# Designing a minibinder against a Dehalogenimonas methionine sulfoxide reductase

The target is peptide-methionine (R)-S-oxide reductase from Dehalogenimonas, possibly a single domain of the full protein. Enzymes of this family repair oxidized methionine.

Target sequence: MSLELSRKVDDDARTFNILTPEEERIIVHKGTEPPGTGKYNKFFREGIYRCKRCNTPLFKSDTKFDSGCGWPSFDDAIPGAVKEIPDPDGRRMEIVCAACGGHLGHVFRGEHKTPKDTRMCVNSLSIDFNPEKEPKK

The starting design is a 70-residue minibinder with three helices.

Starting sequence: VLNENIIKLMHEMVKVSEKLQKEFSKEVEKAPNGKAARRLDRAIKAIARAVAAIGKEFPEEYAEFMKAFQ

Folding the sequences together gives this model.
């Protein structure tokens, strides 16, 4: 009841993609997807990953690697595409879509798994894969 | 006090999900919207729902499981 009313009241927002209830829990309400269960966890096809809510390009496939962490992992983002926000407990850094604020996951440094020493651990439900190359920028 | 056996069991469920994904990875990449990919997705989502259900009953263990896995 109240969830349907809150969506209607927010009519002046930018047009976002329609999300499933589980996608809303992850992207809007910062819920947590269980590790090892996302469809992009062991997926390495060439293409672009966009924000599931607003379609902003976030990651290129050539930055994706198998970290063994249970979520899709990227060692870099498209410049300006993600923002880092400290978690309330002060131990981890949340990453969000810079354009819409949608929750993506967390970023870790100091693990020495790639030359960039950065692991952006992203929920599969927060992103959408497109097999085409980035058309611009 | 945390029940570590619950945490361990959730880790084992994740390992099963990952083995399933690895088993079909080539087929799924060839046809990401094909029949095999849809069947695999249903299976791993069933595992995810089971882990989430355990986490709802054991919220402190679930929080620790999520941190320790990263």
């Amino acid at each position: 009841m109240s969830l349907e009313l809150s969506r209607k009241v927010d009519d002046d927002a930018r047009t976002f993609n329609i999300l499933t209830p589980e996608e809303e829990r992850i992207i809007v309400h910062k819920g947590t997807e269980p590790p090892g269960t996302g469809k992009y966890n062991k997926f390495f096809r060439e293409g672009i990953y966009r924000c599931k809510r607003c379609n902003t390009p976030l990651f290129k496939s050539d930055t994706k690697f198998d970290s063994g962490c249970g979520w899709p992992s990227f060692d870099d983002a498209i410049p300006g595409a993600v923002k880092e926000i400290p978690d309330p407990d002060g131990r981890r850094m949340e990453i969000v879509c810079a354009a819409c604020g949608g929750h993506l996951g967390h970023v870790f440094r100091g693990e020495h798994k790639t030359p960039k020493d950065t692991r952006m651990c992203v929920n599969s439900l927060s992103i959408d894969f497109n097999p085409e190359k980035e058309p611009k920028k | 006090v945390l029940n570590e056996n619950i945490i361990k069991l959730m880790h084992e469920m994740v390992k099963v999900s990952e083995k399933l994904q690895k088993e079909f990875s080539k087929e799924v990449e060839k046809a990401p919207n094909g029949k095999a990919a849809r069947r695999l997705d249903r299976a791993i989502k069933a595992i995810a729902r089971a882990v989430a259900a355990i986490g709802k009953e054991f919220p402190e263990e679930y929080a620790e499981f999520m941190k320790a896995f990263q």

The site consists mostly of loops. At its center is the target stretch from P34 to R45, which begins with prolines and glycines and continues through lysines and aromatic residues. The target's C69 and W71 lie near the proline end. All structures and effects on binding described here come from modeling, and none has been checked by experiment.

Each mutant is built on the current lead, initially the starting design, and compared with it.

## Helix 1 and the turn beyond it

V14A shortens a helix 1 side chain that rests against the target's P35. Predicted binding is weaker, and the replacement is dropped. The model cannot place this mutant on the target with confidence. Alanine probably offers too little nonpolar surface to cover the proline ring.

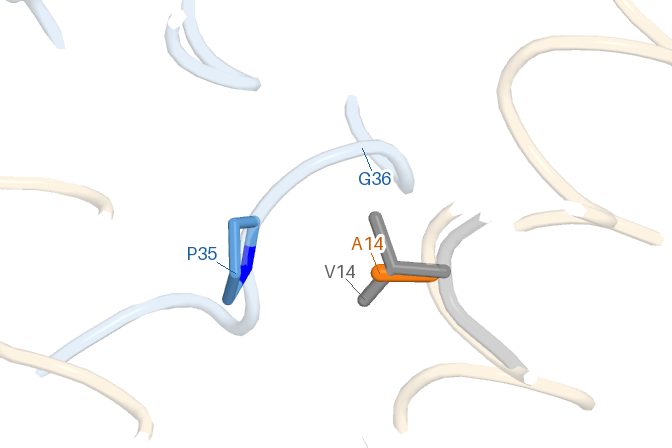
V14A is overlaid on the lead's pose near the target's P35 and G36, with the old side chain gray, the new one orange and target residues blue. In every panel, a dashed line is a polar contact in that particular model; the description keeps to bonds found in a majority of the models.

Q21M+A48G+Y62I changes a residue in each helix. The binder's Q21 hydrogen-bonds to the backbone of the target's G36 and leans on K42. Binder A48 meets the target's T37, and binder Y62 grazes P34. The combination is predicted to bind worse and is set aside. No reliable pose emerges. Methionine cannot reproduce the glutamine's hydrogen bond, but any of the three replacements could be responsible.

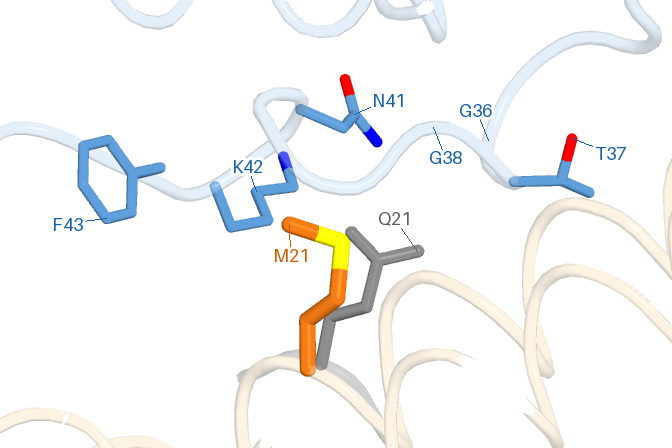
Q21M is overlaid on the lead's pose near the target's G36, T37, G38 and K42.

In E18H+E29L+A48Y, the first two replacements remove helix 1 glutamates: E18 contacts the target's G36 and K42, while E29 lies against F43 and F44 and hydrogen-bonds to the F44 backbone. The third enlarges the alanine beside the target's T37. This set is predicted to diminish binding, so the starting design stays. The mutant's placement is uncertain. Lost polar contacts and crowding by the tyrosine are both plausible causes.

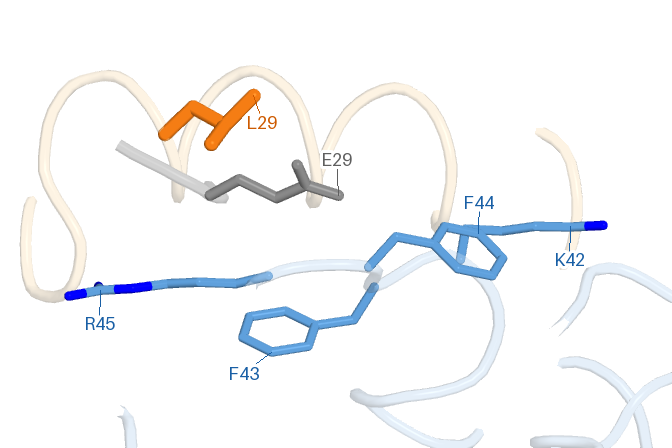
E29L is overlaid on the lead's pose beside the target's K42, F43, F44 and R45.

P32L alters the turn after helix 1, where the binder's proline sits against the target's F43 and R45. Predicted binding is weaker, and proline is retained. Again there is no dependable model of the complex. Proline restricts the backbone as well as supplying a nonpolar surface, so leucine may loosen the turn.

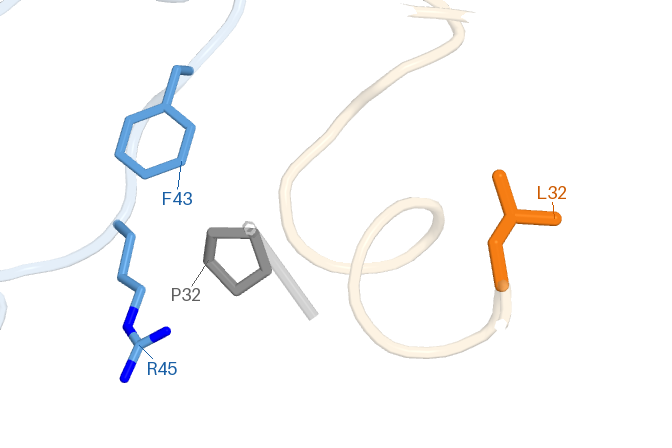
P32L is overlaid on the lead's pose next to the target's F43 and R45.

## Helix 2 and the target's G36 to K42 stretch

K45R replaces a helix 2 lysine that has no consistent contact with the target. The mutant is predicted to bind far better and becomes the current lead. The arginine just reaches the target's E22, while the binder's F69 loses contact with C69. Arginine's longer, broader charged group may suit the acidic patch around E22, although so light a contact does not explain the size of the gain.

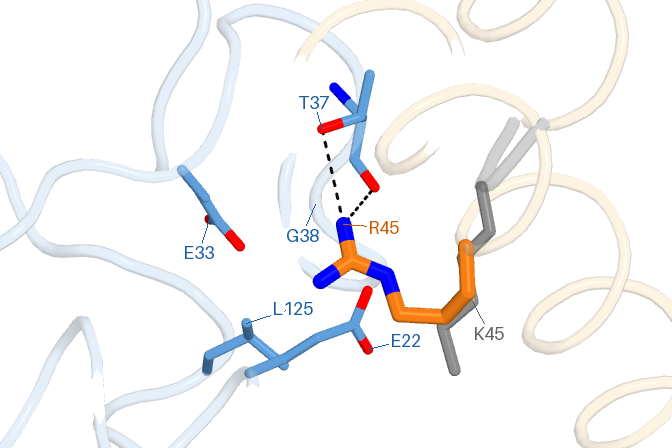
K45R is shown with the target's E22, E33, T37, G38 and L125.

I47L moves the branch point of a helix 2 side chain that brushes the target's T37. It is predicted to diminish binding and is not kept. Leucine makes no stable target contact, and the binder's Q21 no longer lies against K42. Isoleucine's shape may help position the helices over this loop.

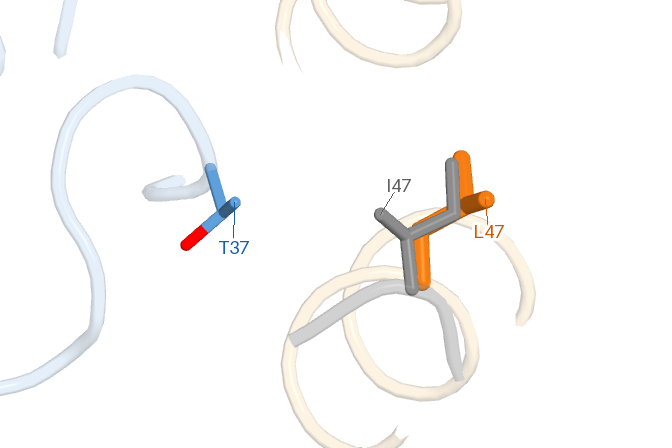
I47L is shown beside the target's T37.

Q21L+I47H+M66I changes that isoleucine again, along with the glutamine bonded to the target's G36 backbone. It also replaces M66 in helix 3, which contacts the target's T32, P35 and W71. Predicted binding is much weaker, and the lead is unchanged. The model finds no convincing arrangement. The mutant gives up a hydrogen-bonding group, a nonpolar side chain and a flexible methionine at once, so their effects cannot be separated.

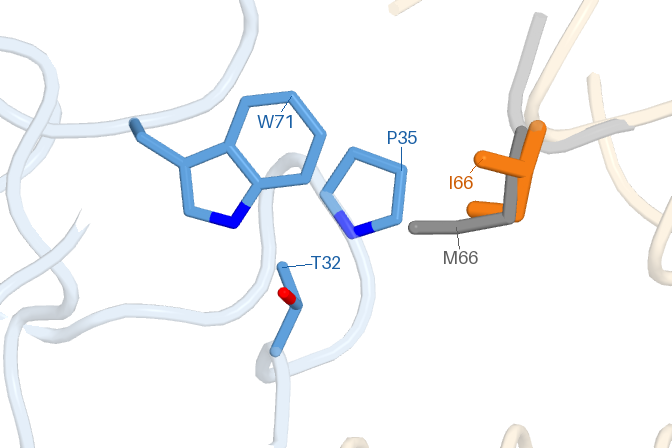
M66I is overlaid on the lead's pose near the target's T32, P35 and W71.

S17A removes a helix 1 hydroxyl from a residue that hydrogen-bonds to the target's G36 backbone and touches T37. It is predicted to boost binding greatly and joins K45R in the current lead. Alanine only skims G36 and T37, but its neighbors rearrange. The binder's Q21 gains contact with the target's G38, including a backbone hydrogen bond, and V14 moves from P35 to G36. Binder E29 loses its F43 contact and its bond to the F44 backbone. Alanine favors helices and needs no polar partner, which may let helix 1 settle more comfortably along the loop. A hydrogen bond in a model is not necessarily worth preserving.

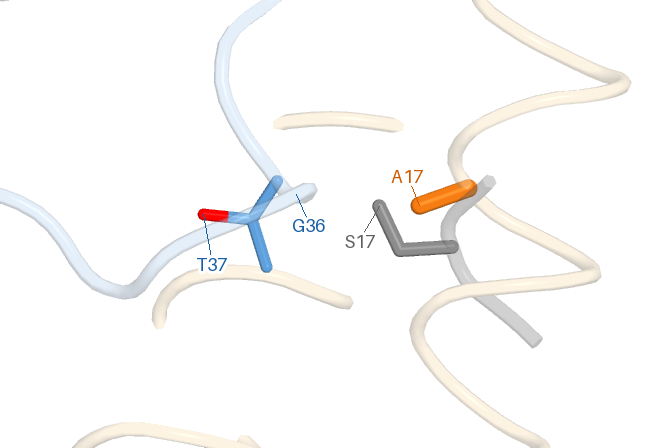
S17A is shown with the target's G36 and T37.

Q21S+A48G+A52H shrinks two side chains and enlarges another. The binder's Q21 now hydrogen-bonds to the target backbone at G36, G38 and K42, bonds to N41 and touches K39. In helix 2, A48 meets the target's T37 and A52 grazes P34. Predicted binding is stronger, and all three replacements enter the current lead.

Binder S21 bonds to the backbone of the target's K39 and K42, G48 lightly touches P34 and T37, and H52 lies against R25 and P34. The binder's R45 gains a salt bridge to the target's E23, though it also approaches the positive K39. Smaller residues may let the helices sit closer while histidine adds surface. No single replacement can take the credit, and A48G has already appeared in a combination predicted to bind worse.

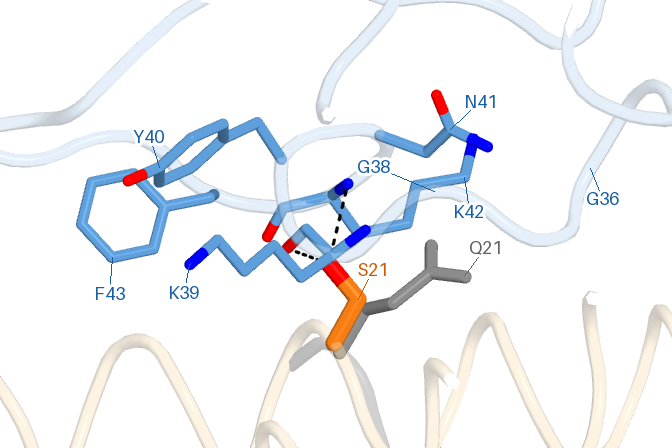
Q21S is shown along the target's G36 and G38 through F43.

## The rim of the interface and the target's prolines

K26M removes the charge from a helix 1 residue that has only glancing contact with the target's R45. Predicted binding is essentially unchanged, and the lead keeps its lysine. Methionine finds no regular partner on the target, suggesting that this side chain contributes little.

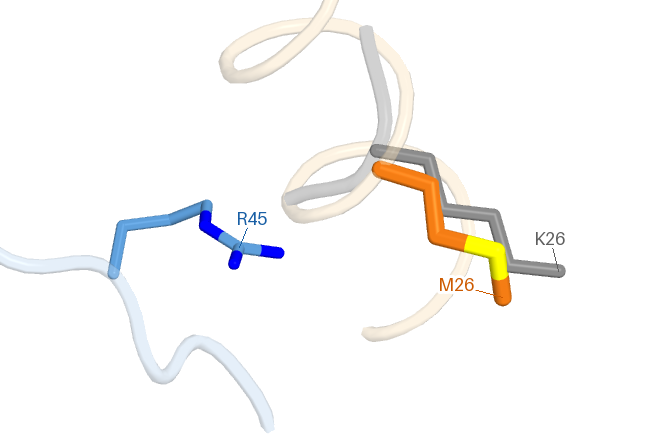
K26M is shown near the target's R45.

H52E puts an acid in place of the helix 2 histidine that rests against the target's R25 and P34. The mutant is predicted to bind far worse, so histidine stays. Glutamate forms a salt bridge with R25 but gives up the close contact with P34, and the binder's V51 loses T37. A flat ring probably fits against the arginine and proline better than a carboxylate does, even with the favorable charge.

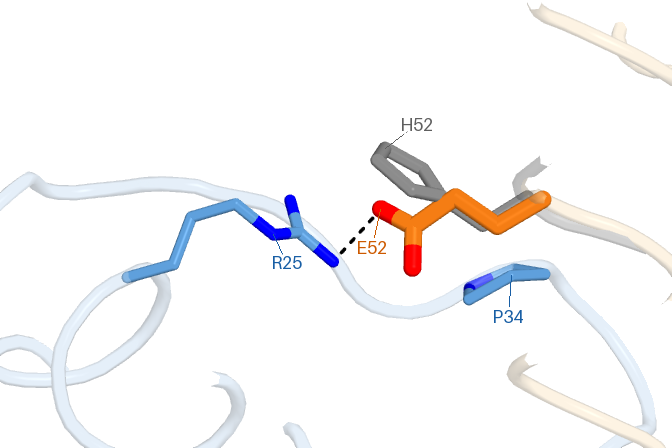
H52E is shown with the target's R25 and P34.

F65Y adds a hydroxyl to the helix 3 ring that covers the target's P35. Predicted binding is weaker, and the replacement is discarded. Tyrosine keeps that contact and hydrogen-bonds to the P35 backbone. The binder's Y62 and F69 also gain contacts, with P34 and G36 respectively. These additions do not account for the decline, though burying the hydroxyl may cost more than its bond returns.

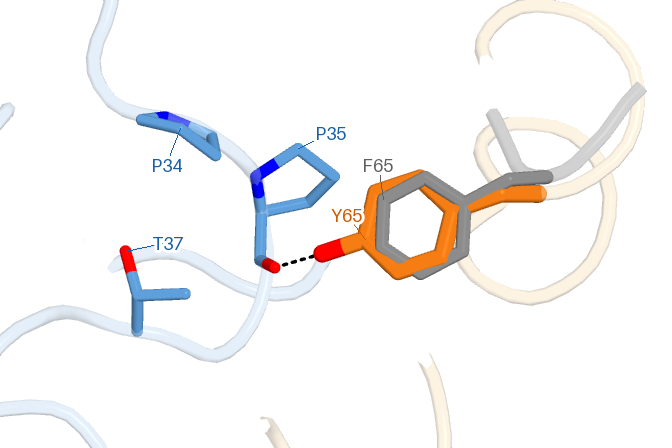
F65Y is shown with the target's P34, P35 and T37.

K22E reverses the charge of a helix 1 lysine lying against the target's K42. The mutant is predicted to bind about as well as the lead and is not adopted. Glutamate touches K42 too, without forming a salt bridge. Charge appears to matter little at this position.

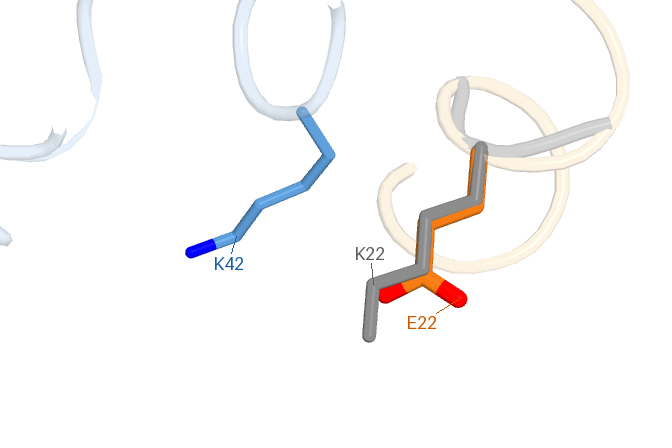
K22E is shown beside the target's K42.

## The charged flanks

R45D reverses the charge of the binder's helix 2 arginine, which pairs with the target's E23 and sits near K39. It is predicted to diminish binding, and arginine remains. Aspartate loses the salt bridge and only brushes the target's L125. Elsewhere, binder Y62 gains contact with P34 and F69 loses G70. Together with the earlier lysine result, this suggests that both positive charge and arginine's reach suit the target's E22 and E23.

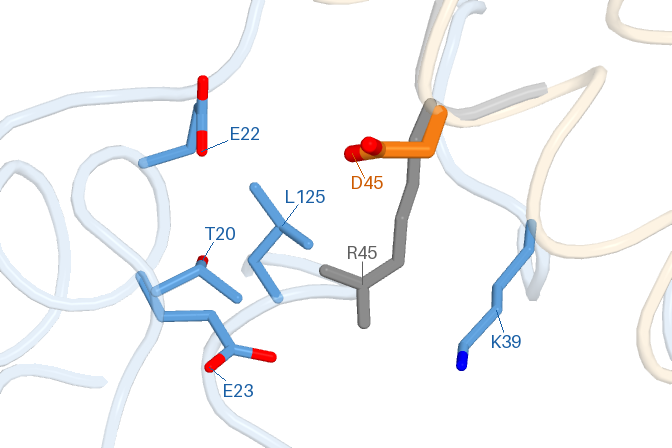
R45D is shown with the target's T20, E22, E23, K39 and L125.

E29K reverses a charge at the end of helix 1, where the binder's glutamate now forms a salt bridge with the target's R45. Predicted binding is much weaker, and the mutant goes no further. The binder shifts to a different pose, with the lysine just touching the target's P21. Turning attraction into repulsion probably removes an anchor that holds the helix in place.

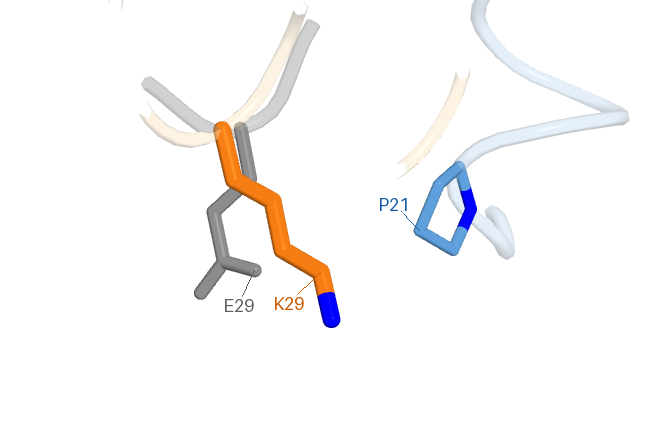
E29K is shown near the target's P21, with the lead overlaid on the mutant's pose.

## The aromatic patch and its neighbors

F24Y+V28D+H52E makes three contact residues more polar. In helix 1, F24 lies against the target's K39, Y40 and F43, and V28 meets F43 and F129. Binder H52 contacts the target's R25 and P34. The combination is predicted to bind worse and is not carried forward.

Binder Y24 loses Y40, D28 trades the phenylalanines for a salt bridge and backbone hydrogen bond with the target's R45, and E52 keeps only P34. The binder's A17 and I44 gain contact with T37, and F69 with W71. However, binder E29 and R45 lose their salt bridges, and P32 leaves the target's P131. H52E is unfavorable alone, so the effects of the helix 1 replacements remain unclear.

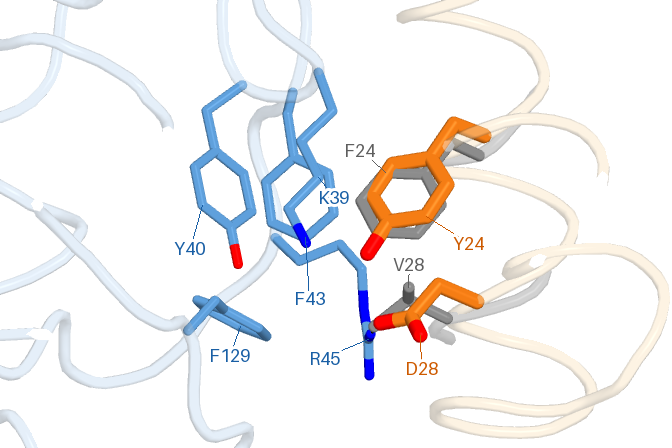
F24Y and V28D are shown with the target's K39, Y40, F43, R45 and F129.

Y62L replaces a helix 3 ring that lightly touches the target's P34 and P35. Predicted binding is weaker, so tyrosine is kept. Leucine has no lasting target contact. The larger ring may shield the edge of the proline patch or support the binder's own fold.

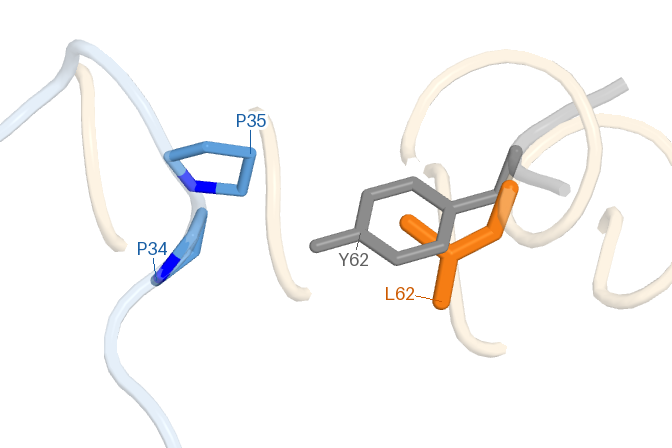
Y62L is shown near the target's P34 and P35.

S21K+K26W+A31E changes the serine bonded to the backbone of the target's K39 and K42, the lysine grazing the target's R45, and a turn alanine with no consistent target contact. The mutant is predicted to bind far worse and is set aside. Its position on the target cannot be modeled with confidence. A long, positive side chain between the target's lysines is a likely source of trouble, though this combination does not isolate it.

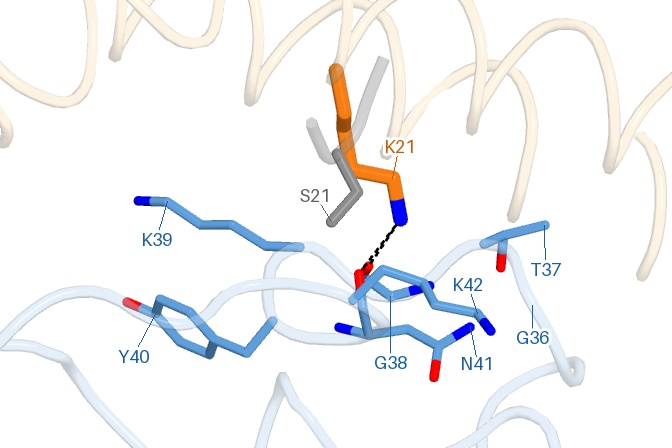
S21K is overlaid on the lead's pose along the target's G36 through K42.

F24L+S25E+D41E alters the binder's contacts around the target's K39 and F43. Binder F24 touches K39, Y40 and F43, while S25 meets F43 and hydrogen-bonds with the target's R45. In helix 2, D41 forms a salt bridge with K39. The set is predicted to diminish binding sharply, and the lead stands. Binder L24 loses Y40, E25 reaches F44 and bonds to the backbone of the target's F44 and R45, and E41 preserves the salt bridge. Reduced aromatic contact or crowding by the longer acids may contribute, but the contacts do not clearly explain so large a loss.

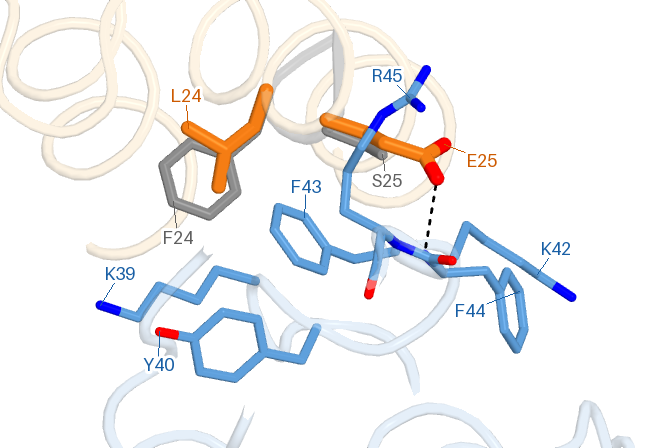
S25E and F24L are shown with the target's K39, Y40 and K42 through R45.

## The complete interface

The best design overall carries S17A+Q21S+K45R+A48G+A52H. It is predicted to bind far better than the starting design, and its interface is modeled with confidence.

Final sequence: VLNENIIKLMHEMVKVAEKLSKEFSKEVEKAPNGKAARRLDRAIRAIGRAVHAIGKEFPEEYAEFMKAFQ

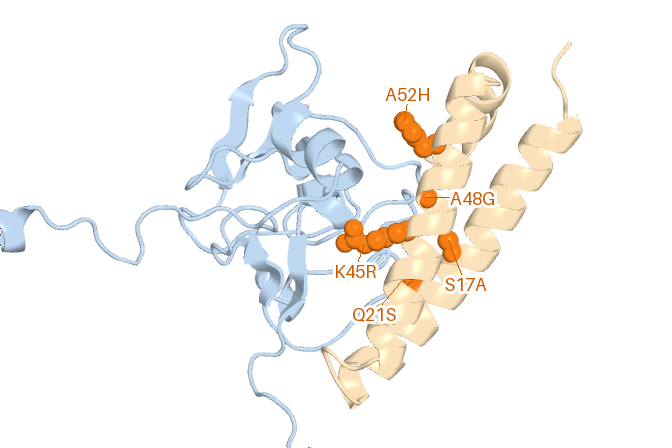
The final complex is shown with the target pale blue, the binder pale orange and the side chains that differ from the start as orange spheres.

## What this target wants from a binder

The predictions favor small binder residues along the target's G36 to K42 loop. Alanine at 17 has direct support, while serine at 21 and glycine at 48 are supported only together with H52. Every mutant with a long replacement at 21 is predicted to bind worse, although each also carries other changes.

Nonpolar and ring-shaped side chains suit the surfaces on either side. The binder's V14, I47, V51, H52, Y62, F65, M66 and F69 cover or border the target's P34 to T37. Binder F24 and V28 meet the aromatic patch of Y40, F43 and F129, and P32 lies against P131 and P135. Single replacements support keeping V14, P32, I47, H52, Y62 and F65, while the case for the others rests on modeled contacts and combined changes.

Charge matters at particular positions. The predictions favor arginine at binder position 45, facing the target's E23, and glutamate at 29, facing the target's R45. Binder R49 and D41 add modeled salt bridges to the target's E22 and K39, whereas binder positions 22 and 26 tolerate the single replacements tried.

The predictions argue against reversing the charges at binder positions 29 and 45, trimming V14 or Y62, and adding polar groups against the target's prolines just to gain a bond. Both H52E and F65Y create a new polar interaction, yet both are predicted to weaken binding.